Mutations in a minibinder designed against a DUF222 domain-containing protein

The target was a DUF222 domain-containing protein from an Acidimicrobiaceae bacterium, or possibly one domain of it. The site was a largely helical surface that also took in a short loop.

Target sequence: MSITTESAPSISGLAPTAERLAHLAALRSDEAAWFTEVEHELLAFQATLADHTRAIVEDDLYHEAQWKAPRVTSQIRRLHAECFKLDELTAMSLSAVHASGATSGSVMGCLDQLLRLAARHESRALAIDHEAFCVDIGGQG

Starting sequence of the 90-residue minibinder: DIARLRADISELQNRIADRFVNADDDEEFQKAYRFVQALRNITRMMSQLNQMANRVSQGGSGSDHETEEIEEMLEELQQEFRKLKKKFDD

Predicted complex (target, then binder):
């Protein structure tokens, strides 16, 4: 079939935006410019996440992987749930940035959770790909 | 007072987010999501309160009535926050 290695591009699409957010988090400050940059990168992450979620959930990107390797079914279910969690954490982070009297501390609370989940999500997606397509080729028990 | 409430809300927000991220089964996920939704309502009420307070400090018209409205809304917000915190700590 045409599923070779391309499933990873939609999964890895979050990494660049997450890395930019992580860089901004490390430069945390209470200056207006920091909040503006964080909002900008959160909106970019949100847009990328929408495409990412569509591919995984609506287009059932991992359908073939589940069929080939039933042992990854629970991990795919968790991956789907993570998409909704990421969406909610992104909305919470944007709300924190937009709040009157926002502080970098209040924003960082949400942002740290978002970034941690995003990293876990990417690792899970890569593990599913490896388990479904690479390990079976080896055929070892 | 508003500053203290904001700090308390931020702290509870962090705790709710942590539980939400770590909820693995469907029942725990749904319960955590309800906390996220309740938190969103608290944040909206806080935003409304801040807007009203800013309007009063700039306009000044009907200050006794508007001051009472601000105090009433603050009391309602504190009440909703305490309810959410109690449910979450249970």
């Amino acid at each position: 079939m045409s599923i070779t290695t391309e499933s990873a591009p939609s999964i890895s699409g979050l990494a660049p935006t997450a890395e930019r957010l992580a860089h901004l988090a490390a430069l945390r400050s209470d200056e207006a410019a920091w909040f503006t940059e964080v909002e900008h990168e959160l909106l970019a992450f949100q847009a990328t996440l929408a495409d990412h979620t569509r591919a995984i959930v609506e287009d059932d990107l991992y359908h073939e992987a589940q069929w080939k390797a039933p042992r990854v079914t629970s991990q795919i279910r968790r991956l789907h749930a993570e998409c909704f969690k990421l969406d909610e954490l992104t909305a919470m982070s944007l709300s924190a940035v937009h709040a009157s009297g926002a502080t970098s501390g209040s924003v960082m609370g949400c942002l740290d959770q978002l970034l941690r989940l995003a990293a876990r999500h990417e690792s899970r997606a890569l593990a599913i790909d490896h388990e479904a397509f690479c390990v079976d080729i080896g055929g070892q028990g | 007072d508003i500053a203290r409430l904001r700090a308390d809300i931020s702290e509870l927000q962090n705790r709710i987010a942590d539980r939400f991220v770590n909820a693995d089964d469907d029942e725990e996920f749904q319960k955590a999501y309800r906390f996220v939704q309740a938190l969103r309502n608290i944040t909206r009420m806080m935003s409304q309160l801040n807007q009203m307070a800013n309007r009063v400090s700039q306009g000044g018209s009907g200050s006794d009535h508007e001051t009472e409205e601000i105090e009433e809304m603050l009391e309602e917000l504190q009440q909703e926050f305490r309810k959410l915190k109690k449910k979450f700590d249970d």

All structures and outcomes described here were computed, and no affinity was measured. Each mutant was made from the best binder so far, called the parent, and compared with it.

The first mutant combined Ala17 to Gly in helix 1 with Leu39 to Pro in helix 2, and was predicted to diminish binding greatly. Ala17 had rested against target Gln113 and Leu39 had grazed target Met92, but the mutant could not be placed reliably. Glycine and proline both tend to weaken helices, so either could have been responsible.

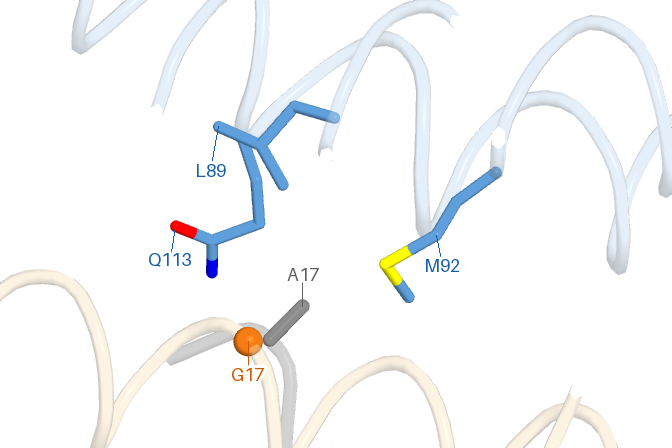
Ala17 to Gly, overlaid on the parent's pose, with the old side chain in gray, the new residue in orange and target Leu89, Met92 and Gln113 in blue. The close-ups each come from a single predicted structure, whose polar contacts are dashed; a bond that most other predictions lack is treated as absent in the text.

Gln13 to Asn, in helix 1, was predicted to destabilize the complex severely. Gln13 had lain against target Cys110, and no dependable binding mode emerged for the mutant. Asparagine keeps the amide but is a methylene shorter and less suited to helices, so reach or helix stability may have suffered.

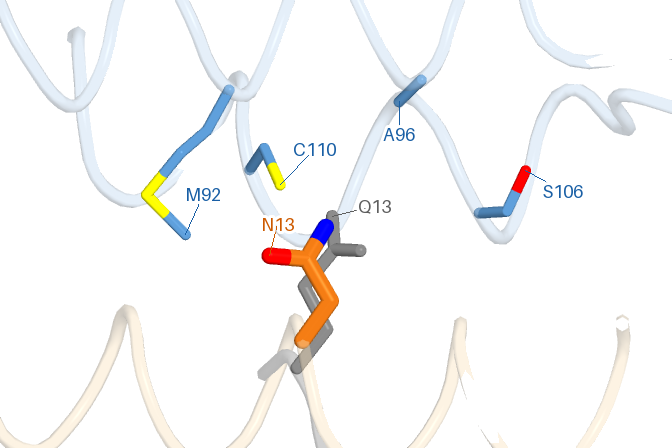
Gln13 to Asn, with target Met92, Ala96, Ser106 and Cys110.

Changing Asp18 to Lys in helix 1 was predicted to boost binding. The aspartate had only brushed target Gln113, whereas the lysine settled against it, probably helped by its longer aliphatic stem. This mutant became the parent.

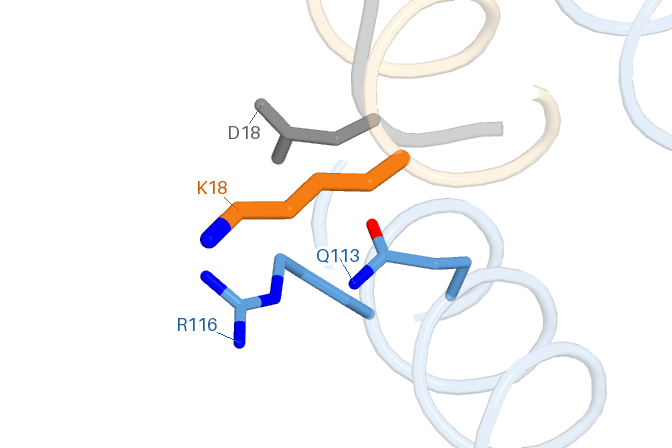
Asp18 to Lys, with target Gln113 and Arg116.

Ser10 to Gln, in helix 1, left predicted binding essentially unchanged. The larger side chain turned a glancing contact with target Ser106 into a fuller one, to no evident benefit, and Ser10 was retained.

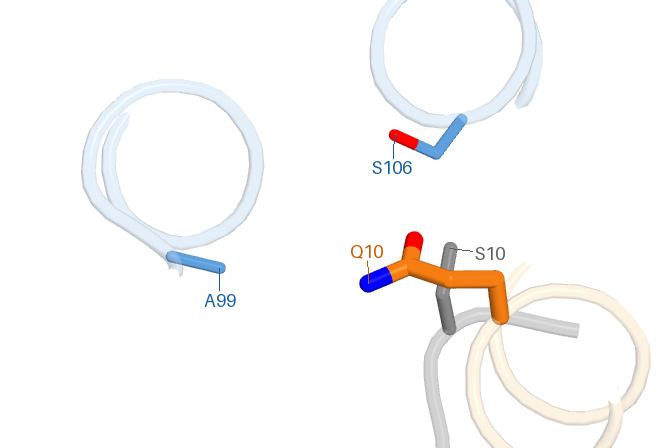
Ser10 to Gln, with target Ala99 and Ser106.

In the loop between helices 1 and 2, Asp24 to Val was predicted to diminish binding. Both residues made only marginal contact with target Arg78, so the contacts did not explain the result. Losing a negative charge near basic target residues was one possible cause.

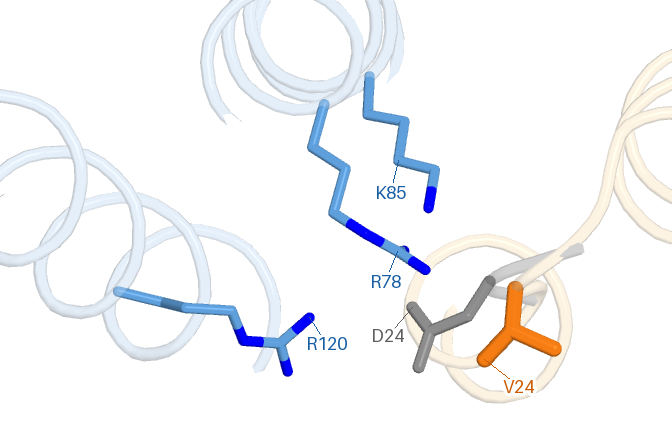
Asp24 to Val, with target Arg78, Lys85 and Arg120.

Lys18 to Pro was predicted to destabilize the complex greatly. The lysine had leaned on target Gln113, while the mutant had no trustworthy placement. Proline lacks the backbone amide hydrogen needed for helical hydrogen bonding and probably distorted helix 1.

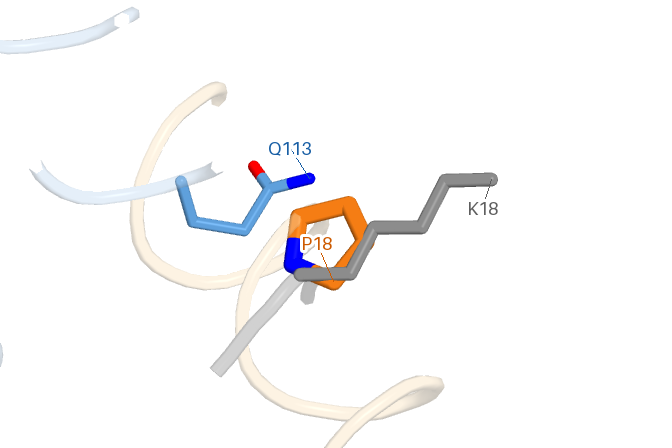
Lys18 to Pro, with target Gln113.

With Asn50 to Ser in helix 2, the predicted stability of the complex stayed about the same. A light contact with target Ser100 gave way to no persistent contact, suggesting that it had contributed little. The parent was kept.

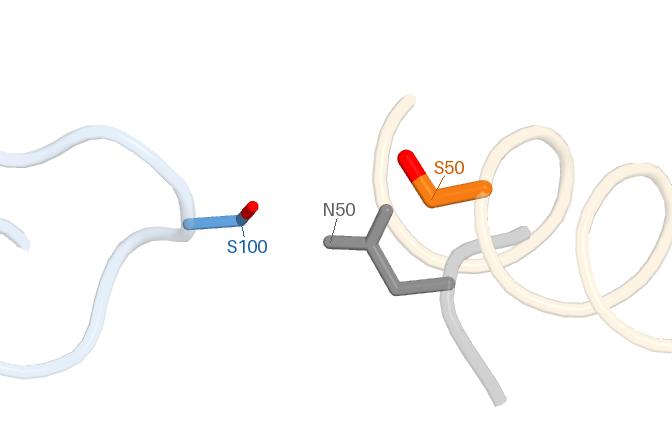
Asn50 to Ser, with target Ser100.

Val36 to Ala, also in helix 2, was predicted to diminish binding sharply. Val36 had only skimmed target Glu88 and Met92 in the parent, yet the mutant could not be positioned with confidence. Such slight contacts did not account for the size of the loss, although valine may have shielded the methionine or supported the binder's own helix packing.

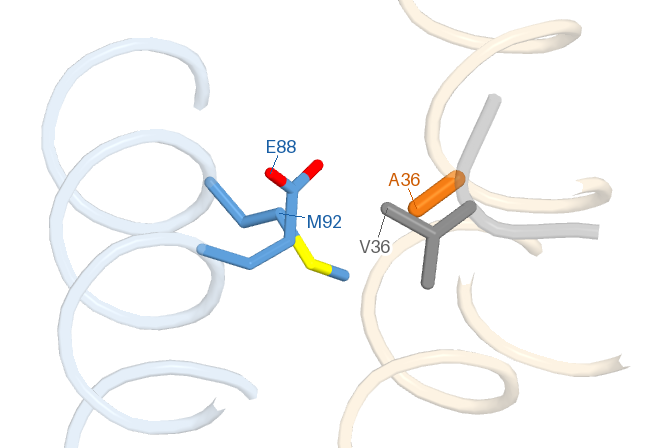
Val36 to Ala, with target Glu88 and Met92.

The mutation of Phe20 to Glu in helix 1 was predicted to destabilize the complex severely. The ring had nestled among target Phe84, Lys85 and Glu88, and no reliable arrangement was found without it. Glutamate removed a broad nonpolar surface and probably brought a negative charge close to target Glu88.

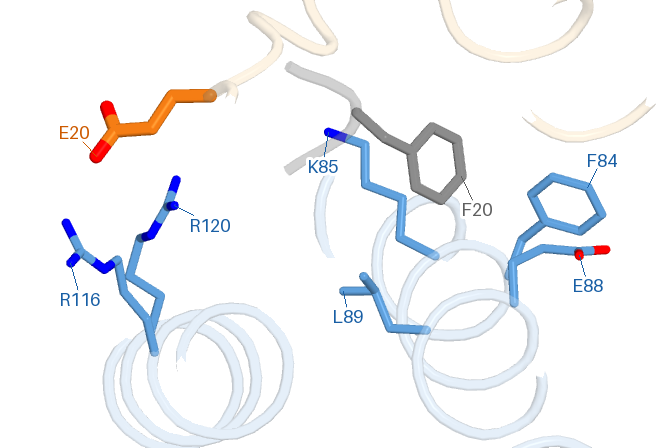
Phe20 to Glu, overlaid on the parent's pose, with target residues including Phe84, Lys85, Glu88 and Leu89.

Ser10 to Asp made no appreciable difference to predicted binding. Like glutamine, aspartate sat more closely against target Ser106 than serine had. The position appeared tolerant of different polar side chains, and serine again stayed.

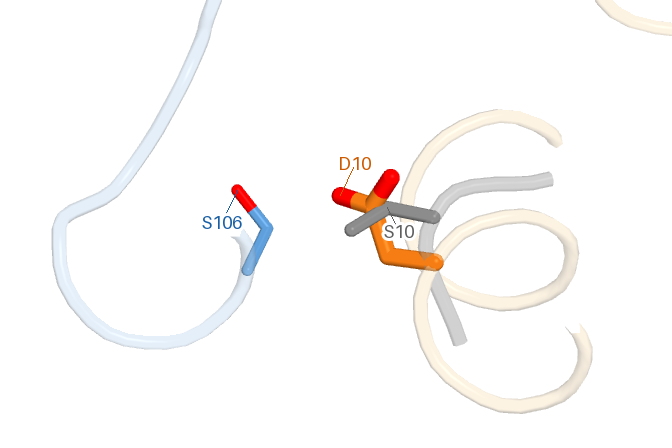
Ser10 to Asp, with target Ser106.

At the end of helix 1, Asn22 to Asp was predicted to stabilize the complex. Asparagine had scarcely reached target Arg120, whereas aspartate formed salt bridges with target Arg116 and Arg120. Since the two side chains are nearly the same size, charge was the likely cause, apparently outweighing a new approach of binder Lys18 to the similarly charged target Arg116. The mutation was carried forward.

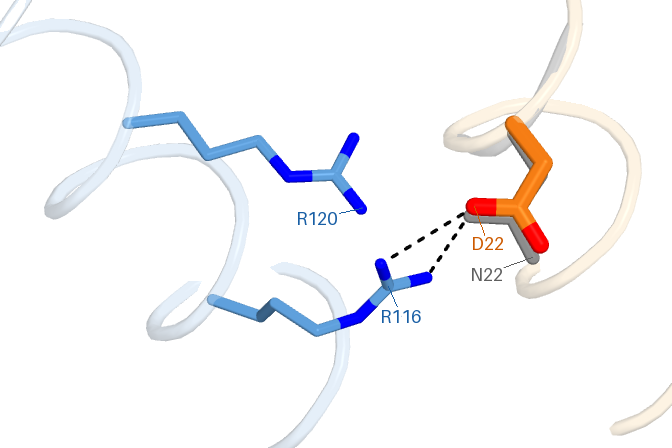
Asn22 to Asp, with target Arg116 and Arg120.

Pairing Ala17 to Gly with Val21 to Gln, both in helix 1, was predicted to diminish binding greatly. Ala17 had contacted target Gln113, and Val21 had fitted against target Leu89, Gln113 and Leu117, with a backbone hydrogen bond to target Lys85. The mutant yielded no convincing complex. A more flexible helix or a polar amide beside the leucines could explain this, but neither mutation was tested alone.

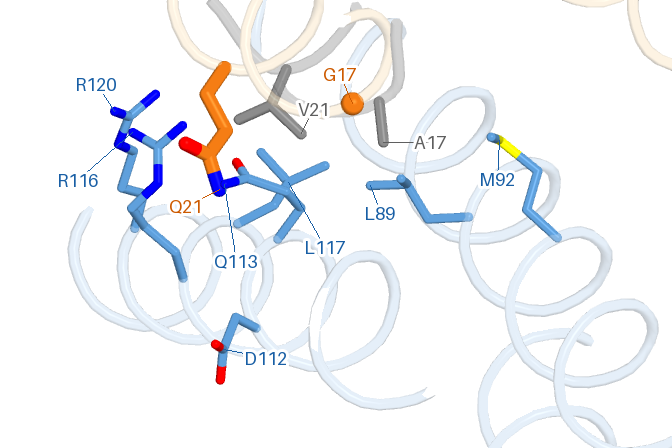
Val21 to Gln and Ala17 to Gly, overlaid on the parent's pose, with target residues including Leu89, Gln113 and Leu117.

The loop mutation Asp24 to Glu was predicted to boost binding. In this parent the aspartate had no lasting target contact, while glutamate formed salt bridges with target Arg78, Arg120 and Arg124. The extra methylene presumably brought the charge within reach, and a role for charge also fitted the earlier valine result. Glu24 was adopted, although it lay near the acidic target Glu82 and binder Tyr33 lost its hydrogen bond to target Glu88.

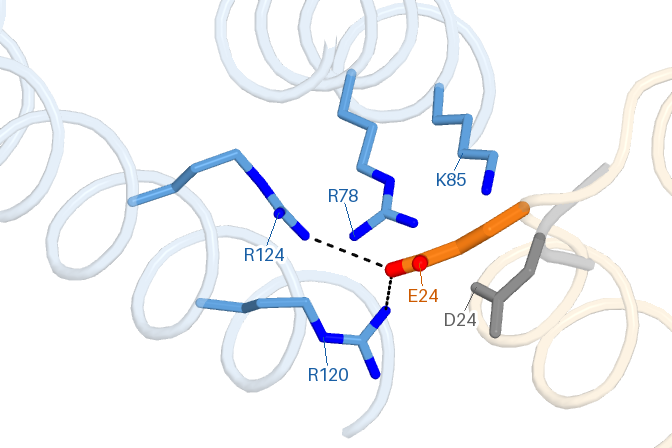
Asp24 to Glu, with target Arg78, Lys85, Arg120 and Arg124.

Together, Phe29 to Glu and Gln37 to Arg in helix 2 were predicted to stabilize the complex. Phe29 had lain against target Phe84 and Lys85; Glu29 stayed against Lys85 and formed salt bridges with it and target Arg78. Position 37 made no consistent target contact before or after. Binder Asp26 gained a salt bridge to target Arg78, and binder Glu24 gained a backbone hydrogen bond to that arginine and packing against target Arg120. Binder Val21 lost its hydrogen bond to target Lys85, and binder Tyr33 its contact with target Phe84. The new charge pairs offered a plausible explanation, but the effects of the two mutations were not separated. Both passed into the parent.

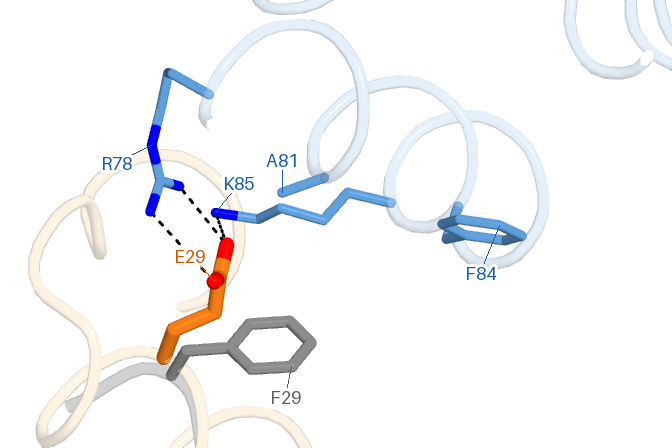
Phe29 to Glu, with target Arg78, Ala81, Phe84 and Lys85.

Phe20 to Trp was predicted to diminish binding. Tryptophan preserved the contacts with target Lys85 and Glu88, including the backbone hydrogen bond to Lys85, but met target Phe84 in place of Leu89. Binder Val21 also lost that leucine, and binder Arg6 shifted its hydrogen bond from the backbone of target Ser100 to Gly101. The larger ring may have displaced helix 1, a cost apparently not repaid by new contacts from binder Ser10 to target Ser106 and binder Asp22 to target Arg120.

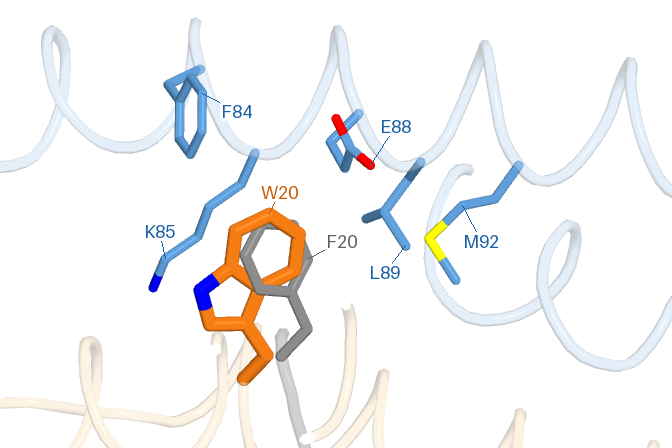
Phe20 to Trp, with target Phe84, Lys85, Glu88, Leu89 and Met92.

Changing Val21 to Phe was predicted to destabilize the complex. Both side chains contacted target Gln113, Arg116 and Leu117, but phenylalanine lost target Leu89 and lay against target Arg120 without valine's backbone hydrogen bond to it. Among other shifts, binder Asp22 lost its salt bridge to target Arg116, while binder Glu24 regained one to target Arg78. The ring was probably too bulky for the space valine had occupied, and the parent was retained.

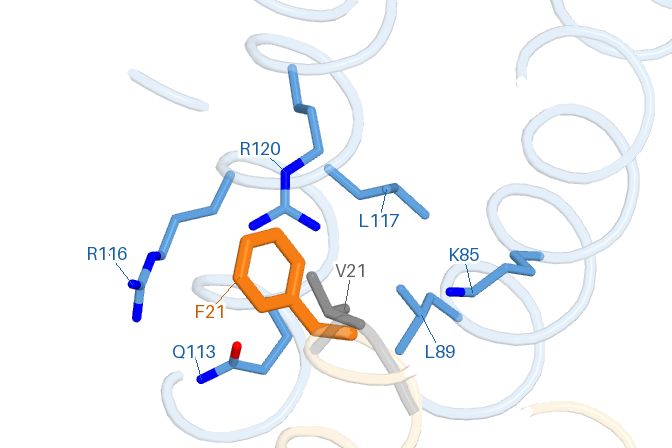
Val21 to Phe, with target residues including Leu89, Gln113, Arg116, Leu117 and Arg120.

The best design overall carried Asp18 to Lys, Asn22 to Asp, Asp24 to Glu, Phe29 to Glu and Gln37 to Arg. It was predicted to bind far better than the starting design, and its interface was modelled with confidence.

Final sequence: DIARLRADISELQNRIAKRFVDAEDDEEEQKAYRFVRALRNITRMMSQLNQMANRVSQGGSGSDHETEEIEEMLEELQQEFRKLKKKFDD

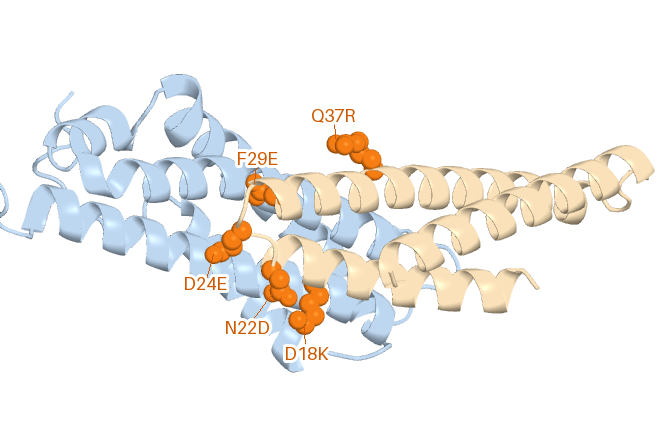
The final complex, with the target in pale blue, the binder in pale orange and side chains that differ from the start as orange spheres.

Taken together, the predictions favored a closely fitted nonpolar center: phenylalanine at binder position 20 against target Lys85, Glu88 and Leu89, a compact valine at 21 against target Leu89 and Leu117, and valine at 36 beside target Met92. Along helix 1 they preferred the longer Gln13 and Lys18, against target Cys110 and Gln113. Around the binder's loop they favored acidic side chains facing the target's basic Arg78, Lys85, Arg116, Arg120 and Arg124, namely Asp22, Glu24 and, tested only alongside Arg37, Glu29. Binder positions 10 and 50 tolerated the polar replacements tried. The predictions argued against shortening binder residues 13 or 36, enlarging 20 or 21, charging 20 or removing the charge at 24, and they disfavored every mutant that put proline or glycine into the contacting helices.